Side-chain edits in an antibody Fv against an arsR-type protein

The target was an HTH arsR-type domain-containing protein from Halobacteria.

Target sequence: MAAETAHTTPDPDEKDLEQYVDQRLFNDSMGTLADHTARKAALGDERRYAILFLLWEREEVARKELAAAIDDDSFDLSHHLGELVDVGLVARVGAPEDGDGRQTFYKITHLGCQEVDADFRNITGSDPSQ

Starting Fv, numbered sequentially along each chain: VH: QVQLQESGPGLVKPSETLSLTCTVSGFSVNIGFWHWVRQAPGKGLEWLGVIFSNIFKLYNTPFTSRLTISVDTSKNQFSLKLSSVTAADTAVYYCARSVRGAFDHWGQGTLVTVSS VL: EIVLTQSPDFQSVTPKEKVTITCRASQSVGKSLHWYQQKPDQSPKLLIKHASTLESGIPSRFSGSGSGTDFTLTINSLEAEDAATYYCQQMYGAHLTFGQGTKLEIK

In silico complex, binder last:
């Protein structure tokens, strides 16, 4: 039987801390710390947050309705929508079968709803989910 | 705790502009989604439009050329202007707040009569 | 535009009975369908939000169900004070719309 070292000090680094948090908070069921922080970074832009908030209120909106409702021609809507889709807060969906023609729609995801619900509760004191 | 109250003239002449104000208490006008809804006598509810801050405005299709909704943050108010009115615009006008698409608070309503 | 069609337009009902009002959307609205009660000369009052969630302060005899295109408001043991006009409302599509209303009277 090999003798065990009586004392082992793990080498501290940033990667060990991130792995510790991953296991404590995410446990493979909610993604990773990296995914979580990427989502938080995406919400650090006021205009991008406002798009998420509009979709939270309206649930699903055609791209052209978002563009028409935003009174700012310099606003890069496609970029901001892409950022929200990339982090899973918004989903790009096809046009509903209603005969209005074909449009791209954007829908808030469950994760997007959770983000805004928490902020609304923390900021206003009201629970929008119930 | 959140309260909404409409104010404005109850009588407007044809071809003039209907102007109403909703005073919001107990909540910041800058945070919410604020709507105007009207109801002609003996008729159903008709949505006119919504404003969120000064970022997002959406008007019901029949009103897009005549309707303006605006926010006055300093007075915690939002307002309605409907131009070129006719007798068909006679209605009770309500202001309301929505949260996740549901109207959880309404003003008491104000009757506006359009009469020559 | 998403059209909401309520049924019936009018119903005369007896207290203690179960009352069912339907709302049909011309296209799917998911669960973005809400119910209001309006008594004469009063503002509408939110009853049910998101198809089935009872608003705070609303009696438990009111319930809602459905998703997609077919929705139901149920009053389980009607009381006299429930005489009113009931509206469904959606905010899923481009424009918010209301159903045409259902008037309930006691008798």
């Amino acid at each position: 039987m090999a003798a065990e070292t009586a004392h082992t000090t793990p080498d501290p680094d940033e990667k060990d801390l991130e792995q510790y948090v991953d296991q404590r908070l995410f446990n493979d069921s909610m993604g990773t710390l990296a995914d979580h922080t990427a989502r938080k970074a995406a919400l650090g832009d006021e205009r991008r947050y406002a798009i998420l908030f509009l979709l939270w209120e309206r649930e699903e909106v055609a791209r052209k309705e978002l563009a028409a409702a935003i009174d700012d021609d310099s606003f890069d809507l496609s970029h901001h929508l892409g950022e929200l889709v990339d982090v899973g807060l918004v989903a790009r969906v096809g046009a509903p079968e209603d005969g209005d023609g074909r449009q791209t729609f954007y829908k808030i995801t469950h994760l997007g709803c959770q983000e805004v619900d928490a902020d609304f509760r923390n900021i206003t004191g009201s629970d929008p989910s119930q | 705790q959140v309260q909404l109250q409409e104010s404005g003239p109850g009588l407007v002449k044809p071809s003039e502009t209907l102007s109403l104000t909703c005073t919001v208490s107990g909540f910041s006008v800058n945070i919410g989604f604020w709507h105007w809804v009207r109801q002609a006598p003996g008729k159903g509810l008709e949505w006119l439009g919504v404003i969120f801050s000064n970022i997002f405005k959406l008007y019901n299709t029949p009103f897009t050329s005549r309707l303006t909704i605006s926010v006055d943050t300093s007075k915690n108010q939002f307002s309605l202007k409907l131009s070129s009115v006719t007798a068909a615009d006679t209605a009770v006008y309500y202001c309301a707040r929505s949260v996740r698409g549901a109207f959880d608070h309404w003003g008491q309503g104000t009757l506006v009569t359009v009469s020559s | 535009e998403i059209v909401l069609t309520q049924s019936p337009d009018f119903q005369s009902v007896t207290p203690k009975e179960k009352v069912t009002i339907t709302c049909r959307a011309s296209q799917s609205v998911g669960k973005s369908l809400h119910w209001y009660q309006q008594k004469p000369d009063q503002s509408p009052k939110l009853l049910i939000k998101h198809a089935s969630t009872l608003e705070s302060g609303i009696p438990s005899r009111f319930s809602g169900s459905g998703s997609g295109t077919d929705f139901t408001l149920t009053i389980n043991s009607l009381e006299a004070e429930d005489a009113a006009t009931y509206y469904c409302q959606q905010m899923y599509g481009a424009h918010l719309t209301f159903g045409q209303g259902t008037k309930l009277e006691i008798k």

All structures and binding outcomes described here were predicted computationally, and none was measured.

1. The first mutant carried heavy-chain S98Y, replacing a CDR-H3 serine that hydrogen-bonded to target E57. It was predicted to bind far more weakly than the starting Fv, which remained the working design. No reliable binding arrangement emerged. The tyrosine ring was probably too large to fit where serine had made its short-range hydrogen bond.

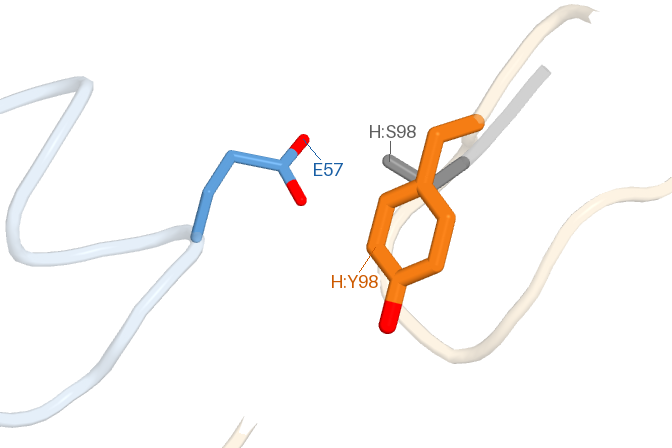
Heavy-chain S98Y, with the old side chain in gray, the new one in orange and target E57 in blue. Here and below, any dashes link polar atoms that lie close in one sampled model; the text goes by what most predictions agree on, which may be fewer bonds.

2. Light-chain M91G removed a CDR-L3 side chain that lay against target R58. The edit was predicted to stabilize the complex and was carried forward. Glycine only grazed target E57 and R58, but heavy-chain F56 gained contacts with target A50 and I70, and heavy-chain L58 with target A69. Removing the methionine may have let the Fv settle with CDR-H2 closer to the target.

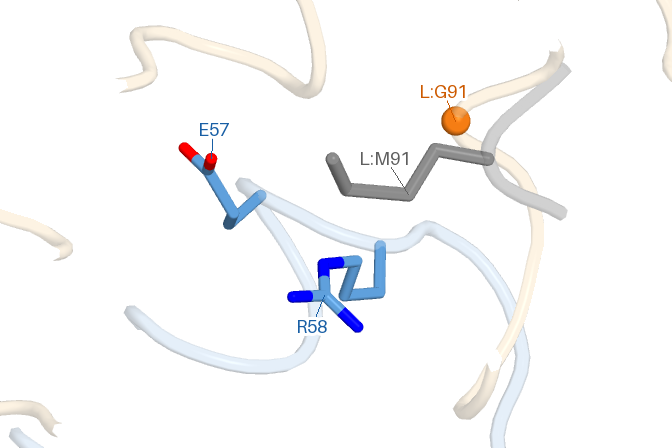
Light-chain M91G beside target E57 and R58.

3. Light-chain G93K put lysine in place of a CDR-L3 glycine whose backbone hydrogen-bonded to target R58, including to its main chain. Predicted binding was much weaker, and the glycine was kept. The mutant could not be placed on the target with confidence. A side chain here may have crowded the close backbone approach or disfavored a loop shape that glycine adopts easily.

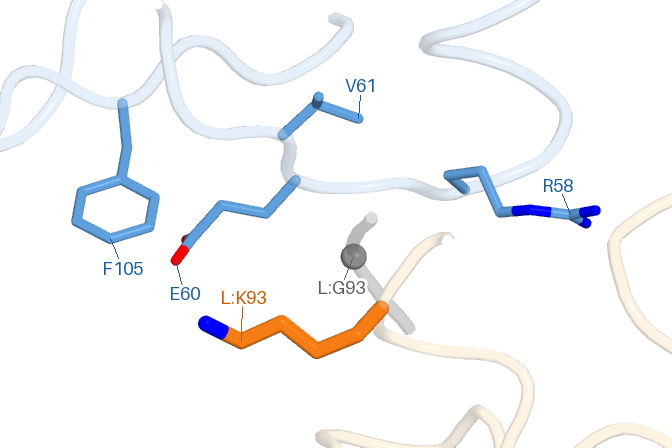
Light-chain G93K with target R58, E60, V61 and F105.

4. In CDR-H1, heavy-chain F33L exchanged a ring that rested against target F53, L54 and E57 for a smaller aliphatic group. This was predicted to destabilize the complex severely, so the working design was unchanged. There was no dependable pose to inspect, but hydrophobicity alone appeared insufficient. The broad, flat ring was probably needed to cover this part of the target helix.

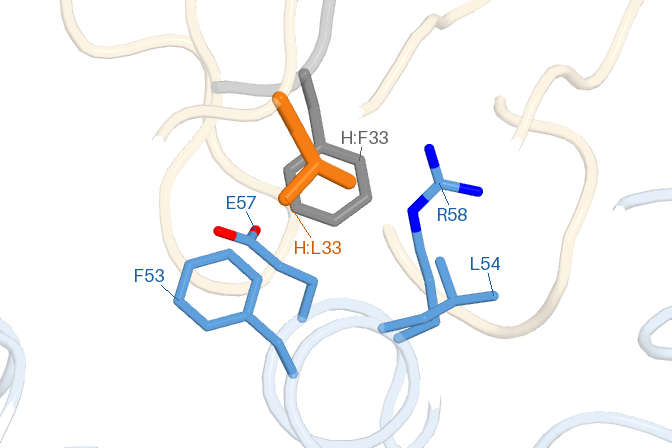
Heavy-chain F33L with target F53, L54, E57 and R58.

5. Heavy-chain F56N placed a small polar residue in CDR-H2, where phenylalanine had touched target A50, I51 and I70. The mutant was predicted to bind more tightly and became the working design. Asparagine made only slight contact with target A50, A69 and I70, while heavy-chain F52 reached target A69 and heavy-chain L58 reached target L54 and E65. Light-chain K49 lost its packing against target Q130, and light-chain G93 its bond to the target R58 main chain. The benefit probably came from removing a bulky ring and letting its neighbors move in.

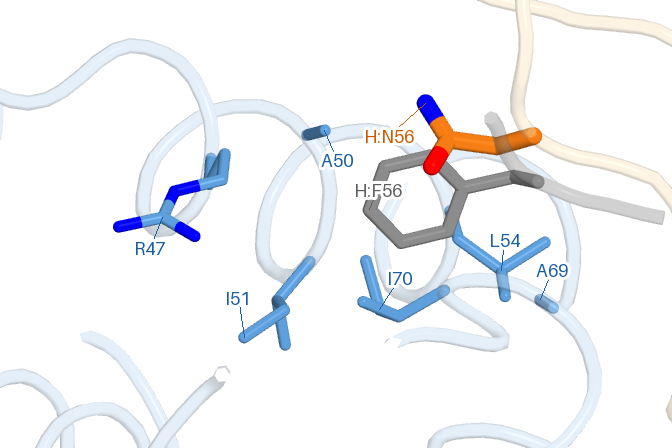
Heavy-chain F56N among target R47, A50, I51, L54, A69 and I70.

6. Heavy-chain N56I/V99I changed both that lightly engaged asparagine and a CDR-H3 valine in contact with target F120 and P128. Predicted binding was stronger, and both edits entered the working design. Heavy-chain I56 nestled against target A50, L54, A69 and I70, while I99 kept the valine's partners. Heavy-chain I55 gained contacts with target E46 and R47, heavy-chain F52 shifted from target L54 and A69 to F53, and heavy-chain L58 left target E65. Isoleucine at heavy-chain position 56 plausibly filled the hydrophobic patch without a ring's bulk, although neither edit was tested alone.

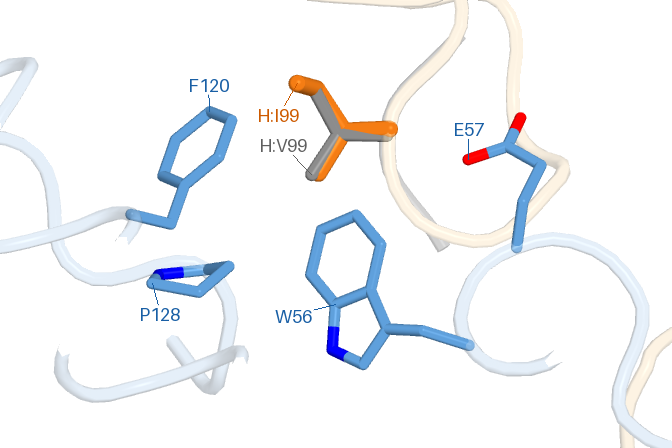
Heavy-chain V99I with target W56, E57, F120 and P128.

7. Heavy-chain I55L moved the branch point of a CDR-H2 side chain that touched target E46, R47 and A50. Predicted binding was essentially unchanged, and isoleucine stayed. Leucine still met target E46 and A50, though not R47, suggesting that a nonpolar group of the same size could serve about equally well.

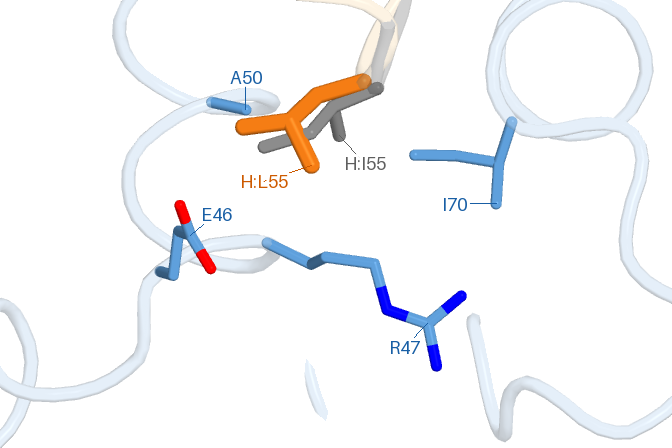
Heavy-chain I55L near target E46, R47, A50 and I70.

8. Heavy-chain F27Y added a hydroxyl to a CDR-H1 ring that leaned on target T124. The mutant was predicted to bind about as tightly as the working design and was not adopted. Tyrosine merely brushed target F120 and T124, and heavy-chain G101 lost its bond to the main chain of target E57. These contact changes did not explain the neutral outcome.

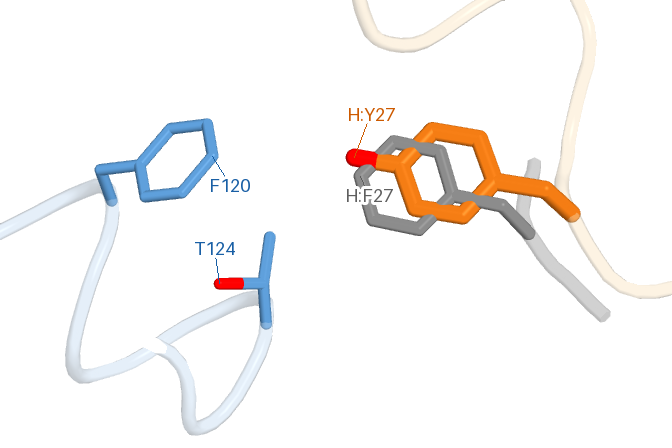
Heavy-chain F27Y beside target F120 and T124.

9. Heavy-chain I55V shortened the isoleucine lying against target E46, R47 and A50. This mutant was predicted to bind more weakly and was set aside. Valine lost those partners and only skimmed target A69 and I70, while heavy-chain L58 lost contact with target L54. Since leucine had been tolerated, reach seemed to matter more here than the position of the branch.

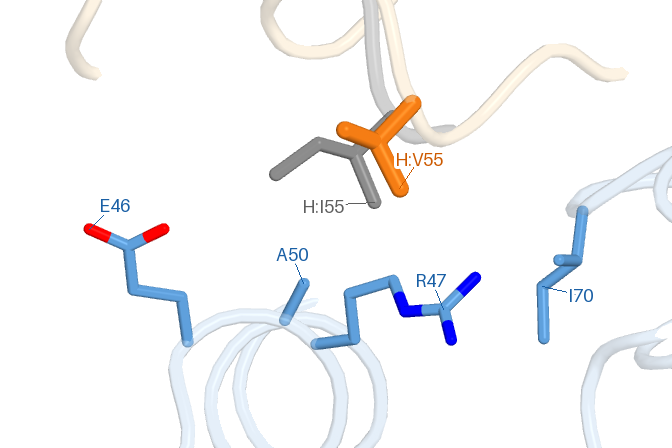
Heavy-chain I55V near target E46, R47, A50 and I70.

10. The next mutant was heavy-chain L58N/light-chain G93F. The leucine had covered target L54 and A69, and the glycine backbone had bonded to target R58. Together the edits were predicted to destabilize the complex greatly, and neither was kept. Asparagine found no lasting partner, and heavy-chain I56 lost target A69. The phenylalanine backbone still bonded to target R58, but no longer to its main chain. A new salt bridge from heavy-chain R100 to target E59 and a backbone bond from light-chain Y92 to target E60 did not compensate. Lost hydrophobic packing, a disturbed CDR-L3 or both could have been responsible.

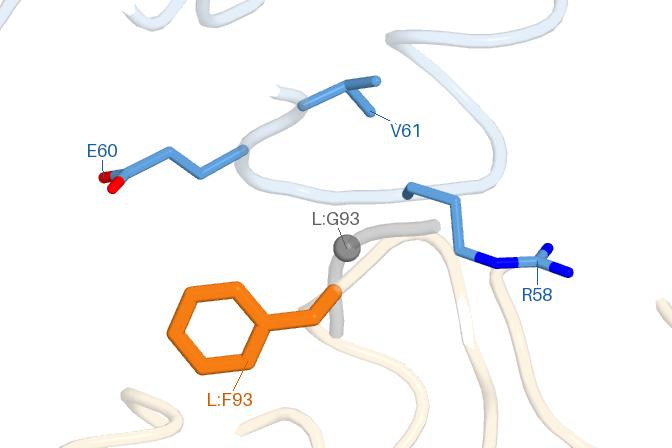
Light-chain G93F with target R58, E60 and V61.

11. Light-chain Y92R introduced a positive charge where tyrosine had lain across target E59 and E60 and hydrogen-bonded to E60. The edit was predicted to leave stability about the same, so tyrosine remained. Arginine formed salt bridges with both glutamates but also approached target K107. That repulsion, together with the lost ring packing, may have offset the attraction.

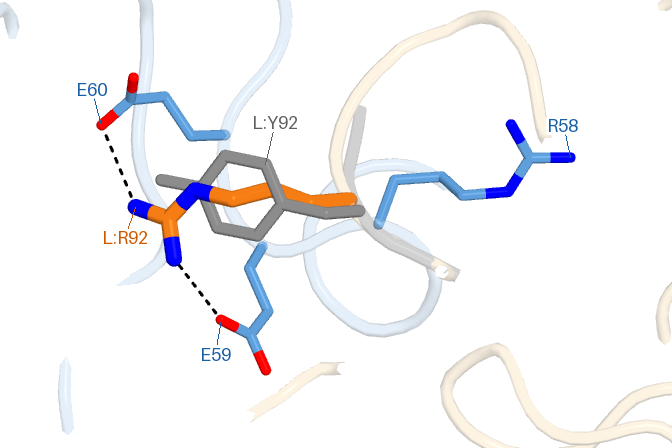
Light-chain Y92R beside target R58, E59 and E60.

12. Light-chain A94D replaced an alanine that touched target E65 and bonded through its backbone to target R58. Predicted binding was weaker, and the edit was dropped. Aspartate kept both interactions and added contact with target V61, but its carboxylate sat close to that of target E65. Repulsion between the acids probably outweighed the extra packing.

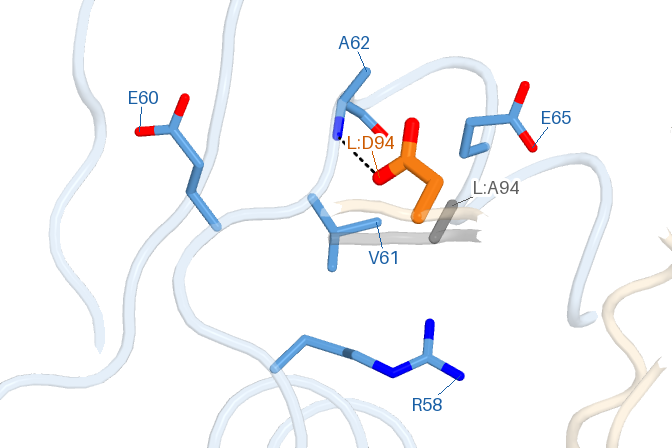
Light-chain A94D with target R58, E60, V61, A62 and E65.

13. Heavy-chain F33H/light-chain G91R altered the ring resting on target F53, L54 and E57 and the glycine just within reach of target E57 and R58. The pair was predicted to weaken binding greatly and was not carried forward. No trustworthy pose was obtained. Histidine may have been too small and polar for the helix surface, and arginine may have restored bulk while repelling target R58, but the two effects could not be separated.

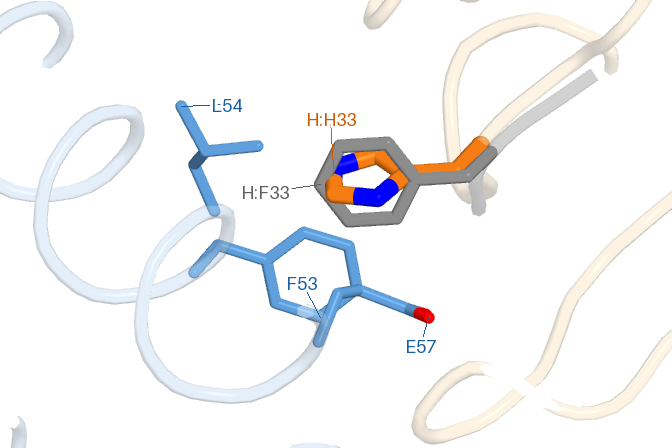
Heavy-chain F33H with target F53, L54 and E57.

14. Heavy-chain S53D placed an acid at a CDR-H2 position that had no consistent contact with the target. Predicted binding was about the same, and serine was retained. Aspartate lay near the like charge of target E46 without evident cost, perhaps because solvent screened the charges at this loosely engaged site.

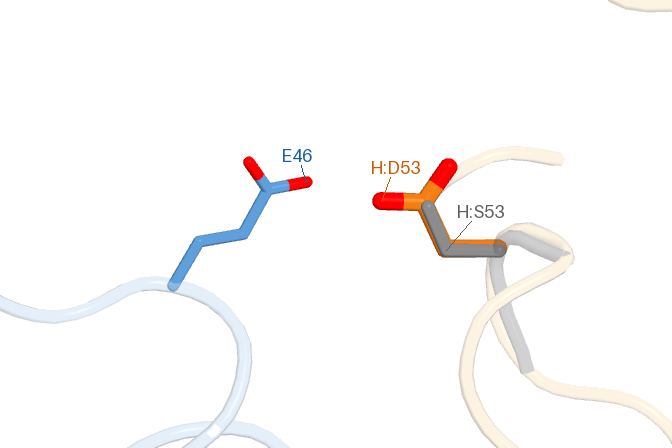
Heavy-chain S53D near target E46.

The best design overall was mutant 6, which differed from the start by heavy-chain F56I/V99I and light-chain M91G. It was predicted to bind far more tightly than the starting Fv, and its interface was modelled with confidence.

Final Fv: VH: QVQLQESGPGLVKPSETLSLTCTVSGFSVNIGFWHWVRQAPGKGLEWLGVIFSNIIKLYNTPFTSRLTISVDTSKNQFSLKLSSVTAADTAVYYCARSIRGAFDHWGQGTLVTVSS VL: EIVLTQSPDFQSVTPKEKVTITCRASQSVGKSLHWYQQKPDQSPKLLIKHASTLESGIPSRFSGSGSGTDFTLTINSLEAEDAATYYCQQGYGAHLTFGQGTKLEIK

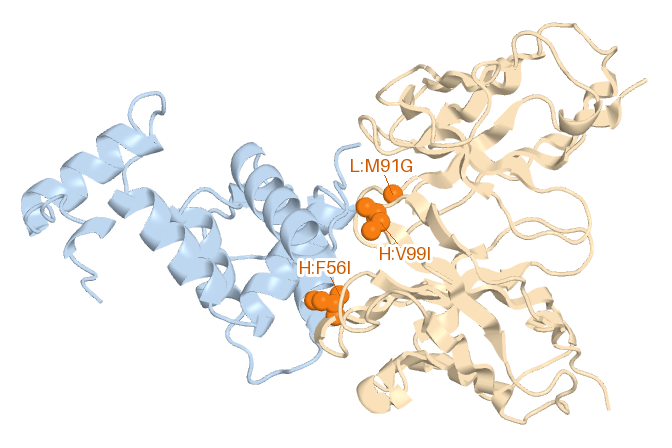
The final complex, with the target in pale blue, the Fv in pale orange and side chains that differ from the start as orange spheres.

Against this target, the predictions favored well-fitted hydrophobic groups on the helical surface around target A50, F53, L54, A69 and I70. On the heavy chain, these were phenylalanine at 33, isoleucine or leucine at 55, and a residue smaller than phenylalanine at 56, supported by F52 and L58. Heavy-chain I56 fared best in combination with I99, which covered target F120 and P128.

Target E57 through E60 called for close hydrogen bonding. Heavy-chain S98 and the backbones of heavy-chain R100 and G101 held target E57, while the backbones of light-chain G93 and A94 held target R58. The predictions favored small residues at heavy-chain 98 and light-chain 91, 93 and 94, and accepted tyrosine or arginine at light-chain 92. They argued against adding bulk at the small positions, giving up the phenyl ring at heavy-chain 33, shortening heavy-chain 55, or placing an acid against target E65.